Substitutions in a nanobody against a nucleotidyl transferase domain

Target, polymerase nucleotidyl transferase domain-containing protein: MIDLPQEQLETVRRILSGHVHGAEIRVFGSRVQGNAKPWSDLDLVIIGNKKLELGALGDLREAFEESDLPIRIDVLDWHSISSEFRKVIQARFELL

Starting nanobody, numbered sequentially along the chain: QLQLVESGGGLVQPGGSLRLSCEASGFSVYSPIDGWYRQAPGKQRELVAFIFFSGFTDYADSVKGRFTISRDNAKNTVYLQMNSLRPEDTAIYYCAKFVLVQGSTYHGYEDYWGKGTPVTVSS

Folding the sequences together gives this model.
């Protein structure tokens, strides 16, 4: 279960669907660990077939910054993190 | 100069206990996640335990109830308390810090690793 108000989750999904296609999105960090604060970031990782183009990731971050979301959305590309860190994410995550 | 130094390994009999320490120095960048990994001869490195800055912890199934990860931020040190040790816990144990790197063009976690401390569980 992702600890975020449903309206905010719907906004996150809408923005993602406009920028990322055919990829799995995982939430990790405090919003799935049962210890989120109201101001906690939402930590996402995008798992596509290949590394996202640099411009695509930048456009996505800009879309989140320009939204009315009251929290920061921290977006990672699965293909840009180490296999060892992937194990941490795999231990505790929720599908978005 | 970023350094992680493990200590506390050694030879212990089955059922015994060891406490590993991972002292960090030279880190000026916040690390939200620390972990302990181990690698036995001929095997791939496996995640043993991790701790988030928030205090959240989790463990590999094989060590749940026997191992405890903890952190002392004042000493910049992460610990792994290993109880009820078994021969299959024999491995080189590595600590890791995962540091969030954010910039205008890149976001990701960078890994920092110690050199490892050997643990042998044998009668």
């Amino acid at each position: 279960m992702i600890d975020l108000p449903q309206e905010q989750l719907e906004t996150v999904r809408r923005i993602l669907s406009g920028h990322v296609h055919g990829a799995e999105i995982r939430v990790f960090g405090s919003r799935v660990q049962g210890n989120a604060k109201p101001w906690s970031d939402l930590d996402l990782v995008i798992i596509g077939n290949k590394k996202l183009e640099l411009g695509a990731l930048g456009d996505l971050r800009e879309a989140f910054e320009e939204s009315d979301l009251p929290i920061r959305i921290d977006v990672l590309d699965w293909h840009s993190i180490s296999s060892e860190f992937r194990k941490v994410i795999q231990a505790r995550f929720e599908l978005l | 100069q970023l350094q992680l130094v493990e200590s506390g390994g050694g030879l212990v009999q089955p059922g015994g206990s060891l406490r590993l320490s991972c002292e960090a120095s030279g880190f000026s960048v916040y690390s939200p996640i620390d972990g302990w990994y181990r690698q036995a001869p001929g095997k791939q490195r496996e995640l043993v335990a991790f701790i988030f800055f928030s205090g959240f912890t989790d463990y590999a199934d094989s060590v749940k109830g026997r191992f405890t990860i903890s952190r002392d931020n004042a000493k910049n040190t992460v610990y792994l308390q290993m109880n009820s040790l078994r021969p299959e816990d024999t491995a080189i144990y590595y600590c890791a810090k995962f540091v969030l790197v954010q910039g205008s063009t890149y976001h990701g976690y960078e890994d920092y690793w110690g050199k490892g401390t050997p643990v042998t569980v044998s009668s």

All structures and outcomes here were computed by a prediction model, and none was measured in a lab.

The first mutant, with the starting nanobody as parent, was F52P+D58I in CDR2. Phe52 had rested against target Gly29, Gln33 and Val88, while Asp58 had grazed target Ala91. The pair was predicted to be very harmful, and the model found no reliable binding position. Proline may have both emptied the ring's site and distorted the backbone, though its effect was not separated from that of Ile58.

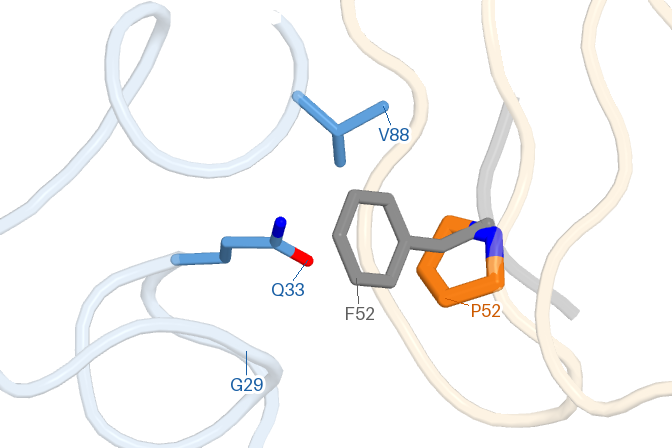
F52P near target Gly29, Gln33 and Val88, with the old side chain gray, the new one orange and target residues blue. Dashes in these pictures mark polar contacts in a single prediction; the description keeps to bonds found in a majority of the models.

T105L+D111Y changed CDR3, where Thr105 had brushed target Leu54 and Asp111 had hydrogen-bonded to target Ser82. Predicted affinity decreased sharply. The complex was too uncertain to read, but a bulky tyrosine was plausibly a poor substitute for a small carboxylate beside the serine hydroxyl.

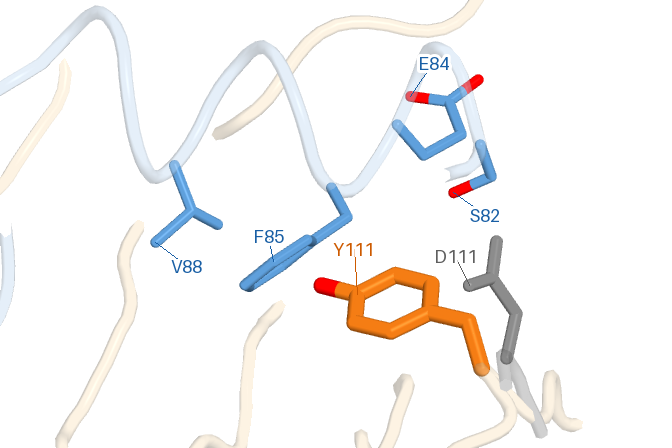
D111Y laid onto the parent's pose, with target Ser82, Glu84 and Phe85.

Next came I33H+S54G+S104A+D111L. Ile33 in CDR1 had touched target Phe85, Ser54 and Asp111 had hydrogen-bonded to target Asn35 and Ser82 respectively, and Ser104 had no lasting partner. By the model, this mutant was far less likely to bind. It could not be placed with confidence. Glycine and leucine lacked hydrogen-bonding side chains and histidine brought polarity to a hydrophobic contact, so several causes were possible.

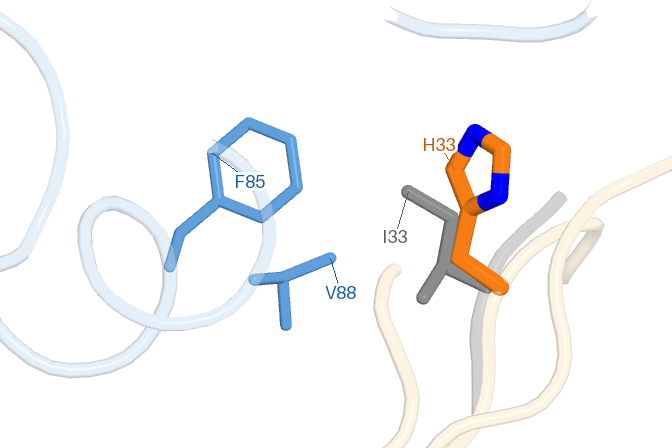
I33H laid onto the parent's pose, with target Phe85 and Val88.

I33F+H107D replaced the isoleucine beside target Phe85 and a CDR3 histidine that had leaned on and hydrogen-bonded to target Arg61. Predicted affinity fell steeply, and no dependable complex emerged. An aspartate might have paired with the arginine, but any such attraction apparently did not offset the lost ring at binder position 107, the added bulk at 33, or both.

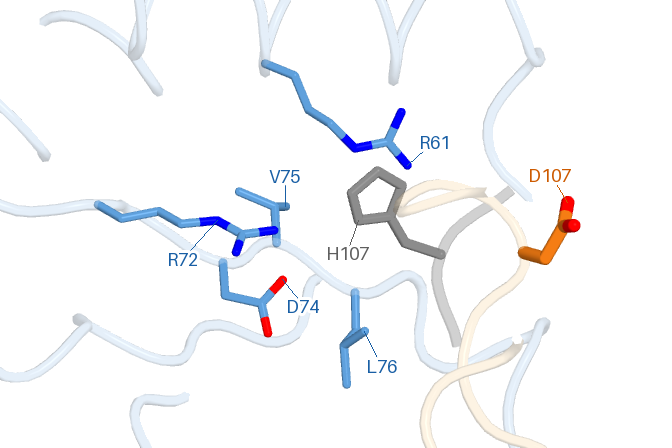
H107D laid onto the parent's pose, with target Arg61, Arg72 and Asp74.

F50P+F98V exchanged two aromatic residues. Phe50 had covered target Val88 and Ala91, and Phe98 had lain against target Glu84 and Phe85. The combination was predicted to be strongly harmful. With the docking unresolved, the likely explanation was lost packing along this largely helical stretch of the target, perhaps compounded by backbone strain from proline.

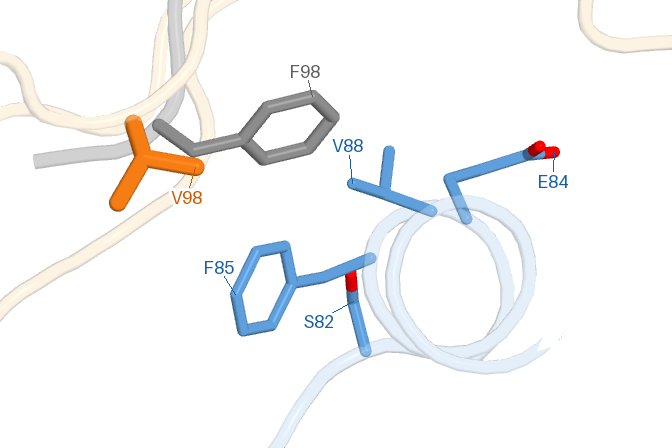
F98V laid onto the parent's pose, with target Glu84, Phe85 and Val88.

In Q102Y+D111H, the original glutamine had only skimmed target Arg72, and the aspartate had bonded to target Ser82. The model judged binding much less likely and settled on no clear arrangement. Every replacement of Asp111 so far had accompanied a large loss, which suggested that its hydrogen bond mattered, although it was never changed alone.

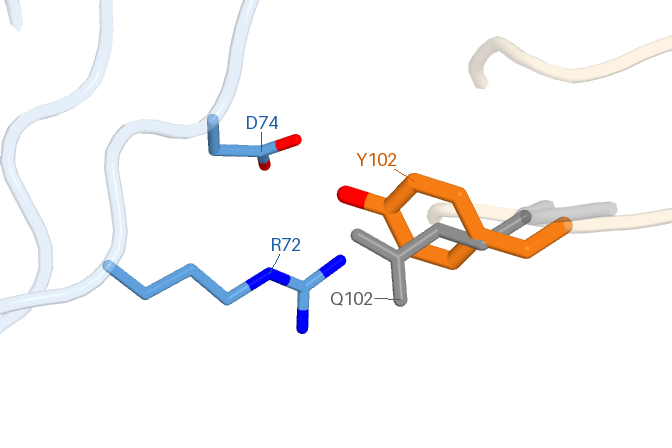
Q102Y laid onto the parent's pose, with target Arg72 and Asp74.

I33T+F50Q put polar side chains where Ile33 had met target Phe85 and Phe50 had met target Val88 and Ala91. A large decrease in predicted affinity followed. No new contacts could be trusted, but this nonpolar surface probably offered little compensation for burying a hydroxyl or an amide.

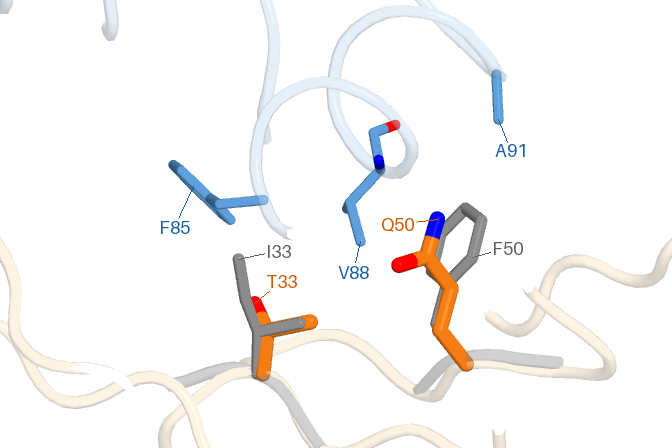
I33T+F50Q laid onto the parent's pose, with target Phe85, Val88 and Ala91.

S54T+Y109F altered the serine bonded to target Asn35 and the CDR3 tyrosine lying on target Leu76 and Phe85. It was predicted to be harmless but offered no gain, so the parent was kept. Thr54 preserved the hydrogen bond and Phe109 the packing, suggesting that the tyrosine hydroxyl was dispensable in this pose.

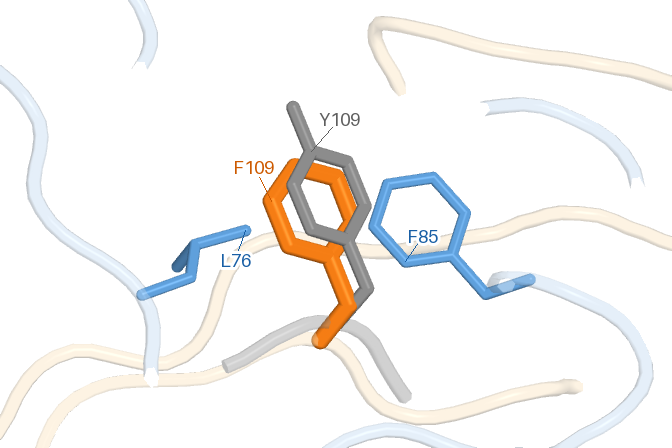
Y109F beside target Leu76 and Phe85.

G108L+Y109W enlarged two neighbours. Gly108 had made glancing contact with target Leu76 and Ile81, next to Tyr109 on target Leu76 and Phe85. Predicted affinity was about unchanged, and the parent stayed. Trp109 kept the same partners, Leu108 found no steady one, and binder Asp111 came near the similarly charged target Glu84. Position 109 seemed to accept aromatic rings of different sizes.

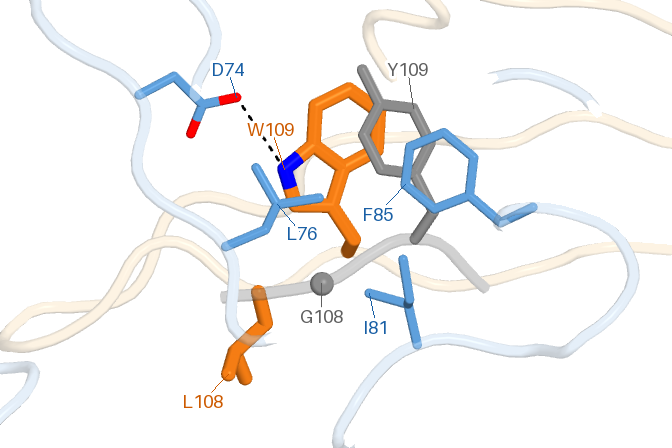
G108L+Y109W with target Leu76, Ile81 and Phe85.

T105I+H107Y replaced the threonine at the edge of target Leu54 and the histidine on target Arg61. This mutant was more likely to bind, by the model, and became the parent. Ile105 remained peripheral, whereas Tyr107 lay against target Lys51, Leu54, Leu57 and Ser80, hydrogen-bonded to the backbone of target Leu52, and held Arg61 through its own backbone. Elsewhere, binder Leu100 gained target Phe85 while Tyr109 lost target Leu76. The tyrosine's broader packing was the likelier source of the gain, but neither substitution was tested alone.

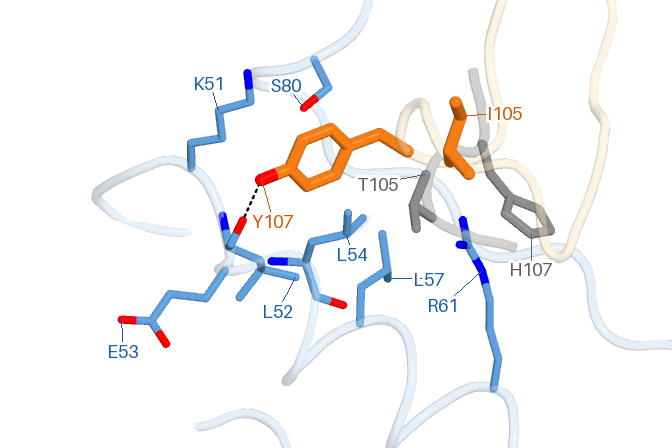
T105I+H107Y with target Lys51, Leu52, Leu54, Leu57 and Arg61.

P32L+I33V+S54D+I105R spanned all three CDRs. Pro32 had no stable contact, Ile33 had touched target Phe85, Ser54 had bonded to target Gln33 and Asn35, and Ile105 had grazed target Leu54. Predicted affinity increased, and all four were carried forward. The nanobody shifted, with Leu32 meeting target Phe28, Asp74 and Phe85, Val33 retaining Phe85, and Arg105 left free. Asp54 hydrogen-bonded to target Ser30 and Ser40 and, through its backbone, to target Lys37. Binder Tyr30 also gained bonds to target Asp41 and Asp74. Added hydrophobic burial and a carboxylate matched to serine hydroxyls could each have contributed.

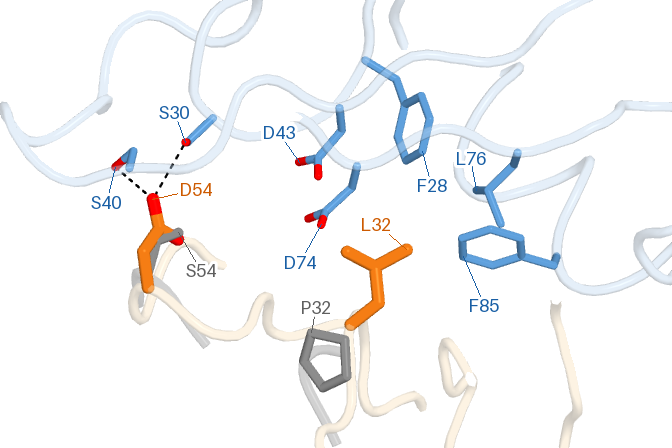
S54D and P32L, with the old binder laid onto the new pose, near target Phe28, Ser30, Ser40, Asp74 and Phe85.

Y107L+D111N was made from this parent, in which Tyr107 sat against target Leu57, Arg61 and Val75 and bonded to the Val75 backbone, while Asp111 still held target Ser82. The substitutions were predicted to be very harmful, leaving no credible docking. Leucine could not supply the tyrosine's hydrogen bond, and neutral asparagine may have been a weaker partner for the serine.

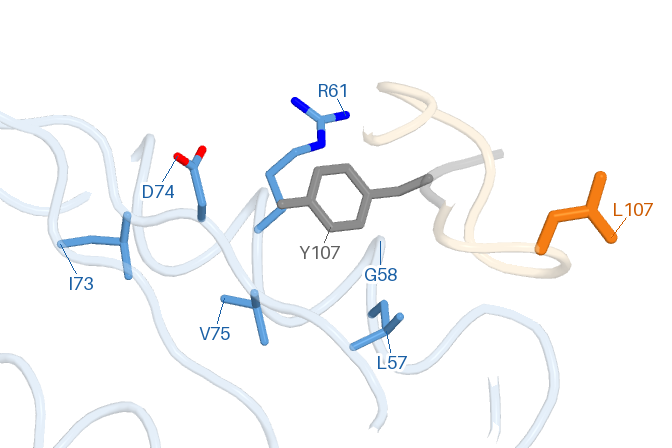
Y107L laid onto the parent's pose, with target Leu57, Arg61 and Val75.

V29D+D54S+V99T+Y107R changed two valines without steady target contacts, the aspartate at target Ser30 and Ser40, and the tyrosine at target Leu57, Arg61 and Val75. Overall it was predicted to be harmless, and the parent was retained. The pose moved again. Ser54 returned to target Gln33 and Asn35, Arg107 scarcely reached Arg61, and binder Leu32 lost target Asp74 and Phe85. Meanwhile, binder Val33, Phe50 and Phe52 picked up target Val88, Ala91 and Gln33, respectively. That repacking may have compensated, so neither Asp54 nor Tyr107 appeared indispensable.

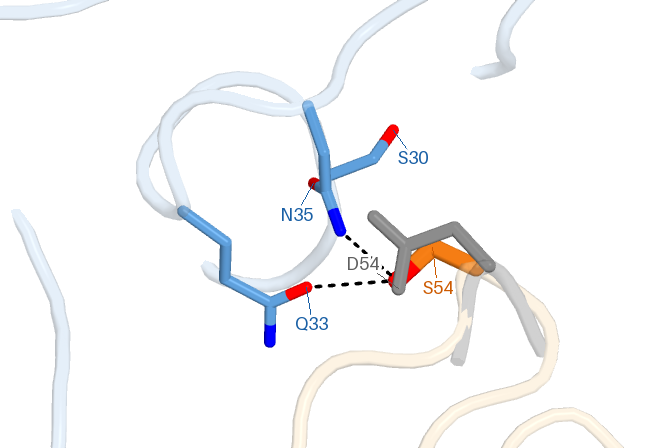
D54S, with the old binder laid onto the new pose, near target Ser30, Gln33 and Asn35.

F52I+F98D replaced the rings that had contacted target Phe28, Gly29 and Val88 (Phe52) and target Phe85 (Phe98). Binding became far less likely, by the model, and the nanobody's placement was uncertain. Isoleucine may have fitted poorly in a space suited to a flat ring, and a charge against Phe85 was probably costly.

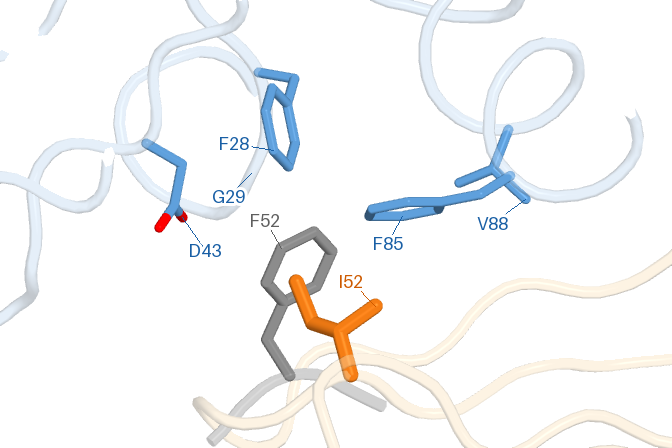
F52I among target Phe28, Gly29, Phe85 and Val88.

V33M+Y107M introduced methionines where Val33 had touched target Phe85 and Tyr107 had engaged target Leu57, Arg61 and Val75. Predicted affinity decreased greatly. Met33 reached target Phe85 and Val88, but Met107 only brushed Arg61, and framework Leu47 came away from target Lys87 and Val88. New salt bridges from binder Arg105 to target Asp59 and Glu62 did not rescue the mutant. Since losing Tyr107 had been tolerated once, crowding by the longer Met33 may have shared the blame.

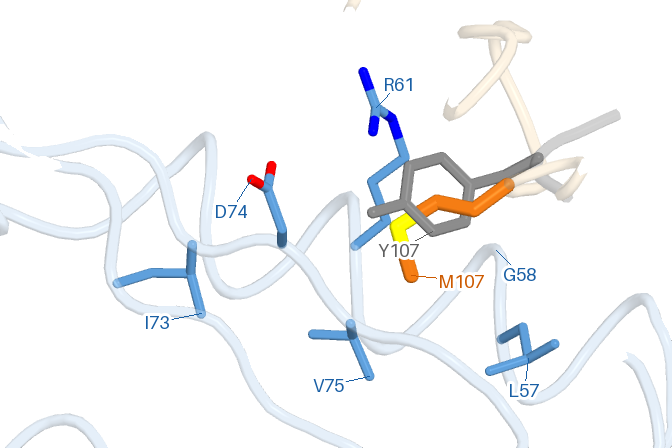
Y107M near target Leu57, Arg61 and Val75.

F98L+Y109L changed two residues that had both contacted target Phe85. Tyr109 had also touched target Leu76 and Ile81 and bonded to target Ser82. The pair was predicted to be severely harmful, with no trustworthy structure of the complex. Hydrophobicity alone seemed insufficient, and one or both positions probably needed an aromatic face.

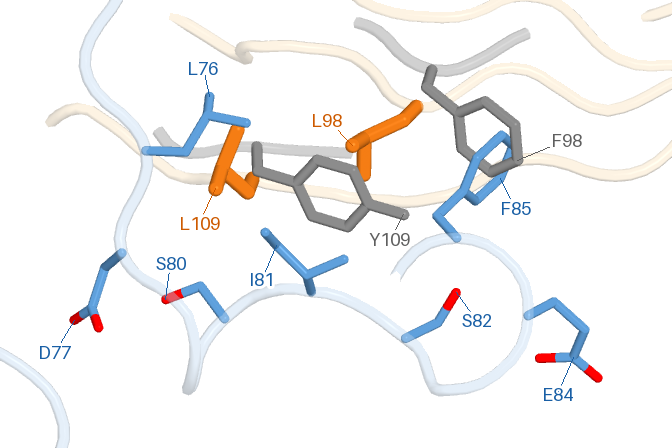
F98L+Y109L with target Leu76, Ile81, Ser82 and Phe85.

V29D+Y30R lay in CDR1. Val29 had no regular partner, while Tyr30 had hydrogen-bonded to target Asp41 and Asp74 and rested on target Arg72. The change was predicted to be helpful, and the mutant became the parent. Arg30 formed a salt bridge with Asp41 and stayed against Arg72 despite their like charges. Asp29 made no steady contact, so the salt bridge was the more plausible cause, though an indirect effect on the loop remained possible.

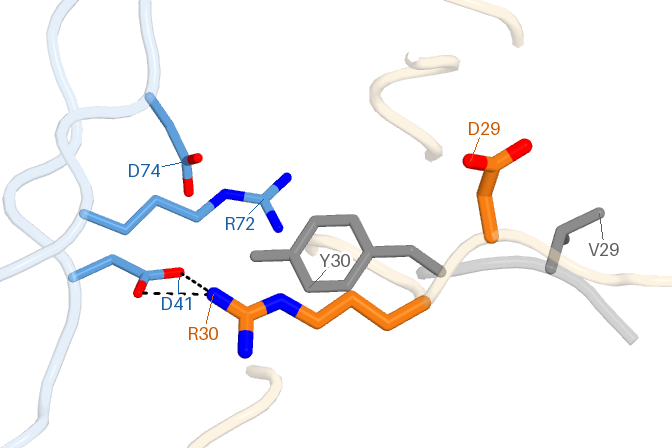
V29D+Y30R with target Asp41, Arg72 and Asp74.

F56D+G103R+S104D+Y109L followed. Phe56 had lain on target Ser30 and Gln33, Gly103 and Ser104 had no persistent contacts, and Tyr109 had covered target Leu76, Ile81 and Phe85 while bonding to target Ser82. Predicted affinity dropped markedly. Asp56 touched Ser30 and bonded to target Asn35, and Arg103 and Asp104 stayed unengaged. Leu109 kept the hydrophobic partners but lost Ser82, while binder Arg30 and Leu32 shed some packing. Because phenylalanine had been tolerated at 109 in an earlier pose, the missing rings at 109 and 56 may have mattered more than the hydroxyl.

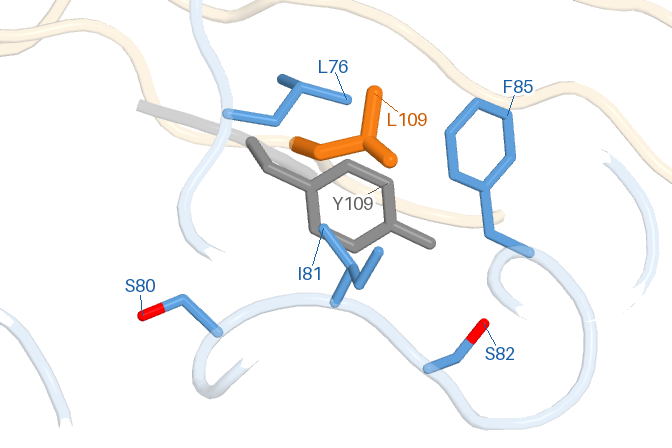
Y109L beside target Leu76, Ile81, Ser82 and Phe85.

D34T+F56G changed an aspartate with no steady target contact and the ring on target Ser30 and Gln33. The mutant was less likely to bind, by the model, and was not kept. Gly56 hardly reached the target, and binder Tyr109 lost target Leu76, although binder Asp58 gained a salt bridge with target Arg92 and Phe50 and Phe52 added packing. Removal of the Phe56 ring was a reasonable explanation, but a structural role for Asp34 was not excluded.

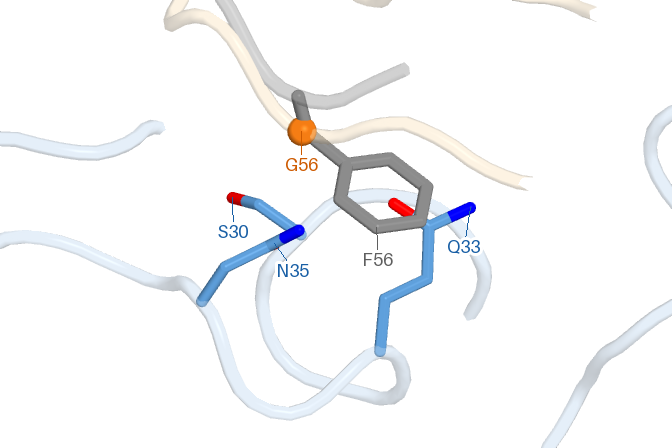
F56G near target Ser30, Gln33 and Asn35.

The best design overall carried V29D+Y30R+P32L+I33V+S54D+T105R+H107Y and was, by the model, far more likely to bind than the starting nanobody.

Final sequence: QLQLVESGGGLVQPGGSLRLSCEASGFSDRSLVDGWYRQAPGKQRELVAFIFFDGFTDYADSVKGRFTISRDNAKNTVYLQMNSLRPEDTAIYYCAKFVLVQGSRYYGYEDYWGKGTPVTVSS

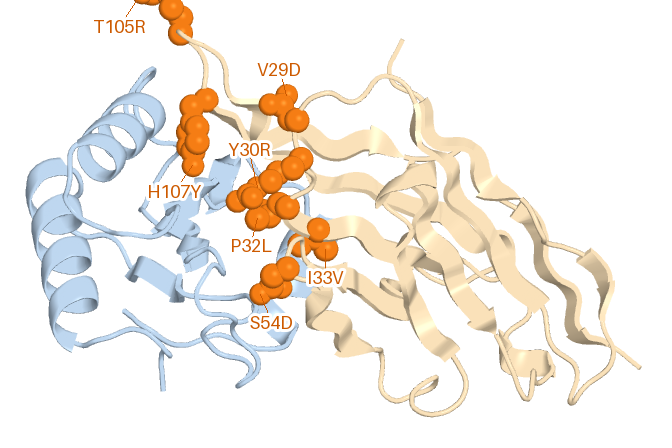
The final complex, with the target pale blue, the binder pale orange and side chains that differ from the start as orange spheres.

The predictions favored a binder that surrounded target Phe85 and nearby Phe28, Leu76 and Val88 with hydrophobic side chains. In the nanobody, this meant leucine at 32, compact valine or isoleucine at 33, phenylalanines at 50, 52 and 98, and an aromatic residue at 109. Framework Tyr37, Arg45, Leu47 and Trp113 lined the target helix at Glu84, Lys87 and Val88, though they were never varied. Around this core, the favored design placed Asp111 at target Ser82, Arg30 at target Asp41, Phe56 over target Ser30 and Gln33, and Tyr107 against target Leu57, Arg61 and Val75, with a small hydrogen-bonding residue at binder position 54.

The predictions argued against proline at binder positions 50 and 52, loss of the core aromatic rings, bulkier or polar residues at 33, and replacement of Asp111. New salt bridges at the rim did not make up for lost packing. Since every mutant combined substitutions, each single-position preference remained an inference.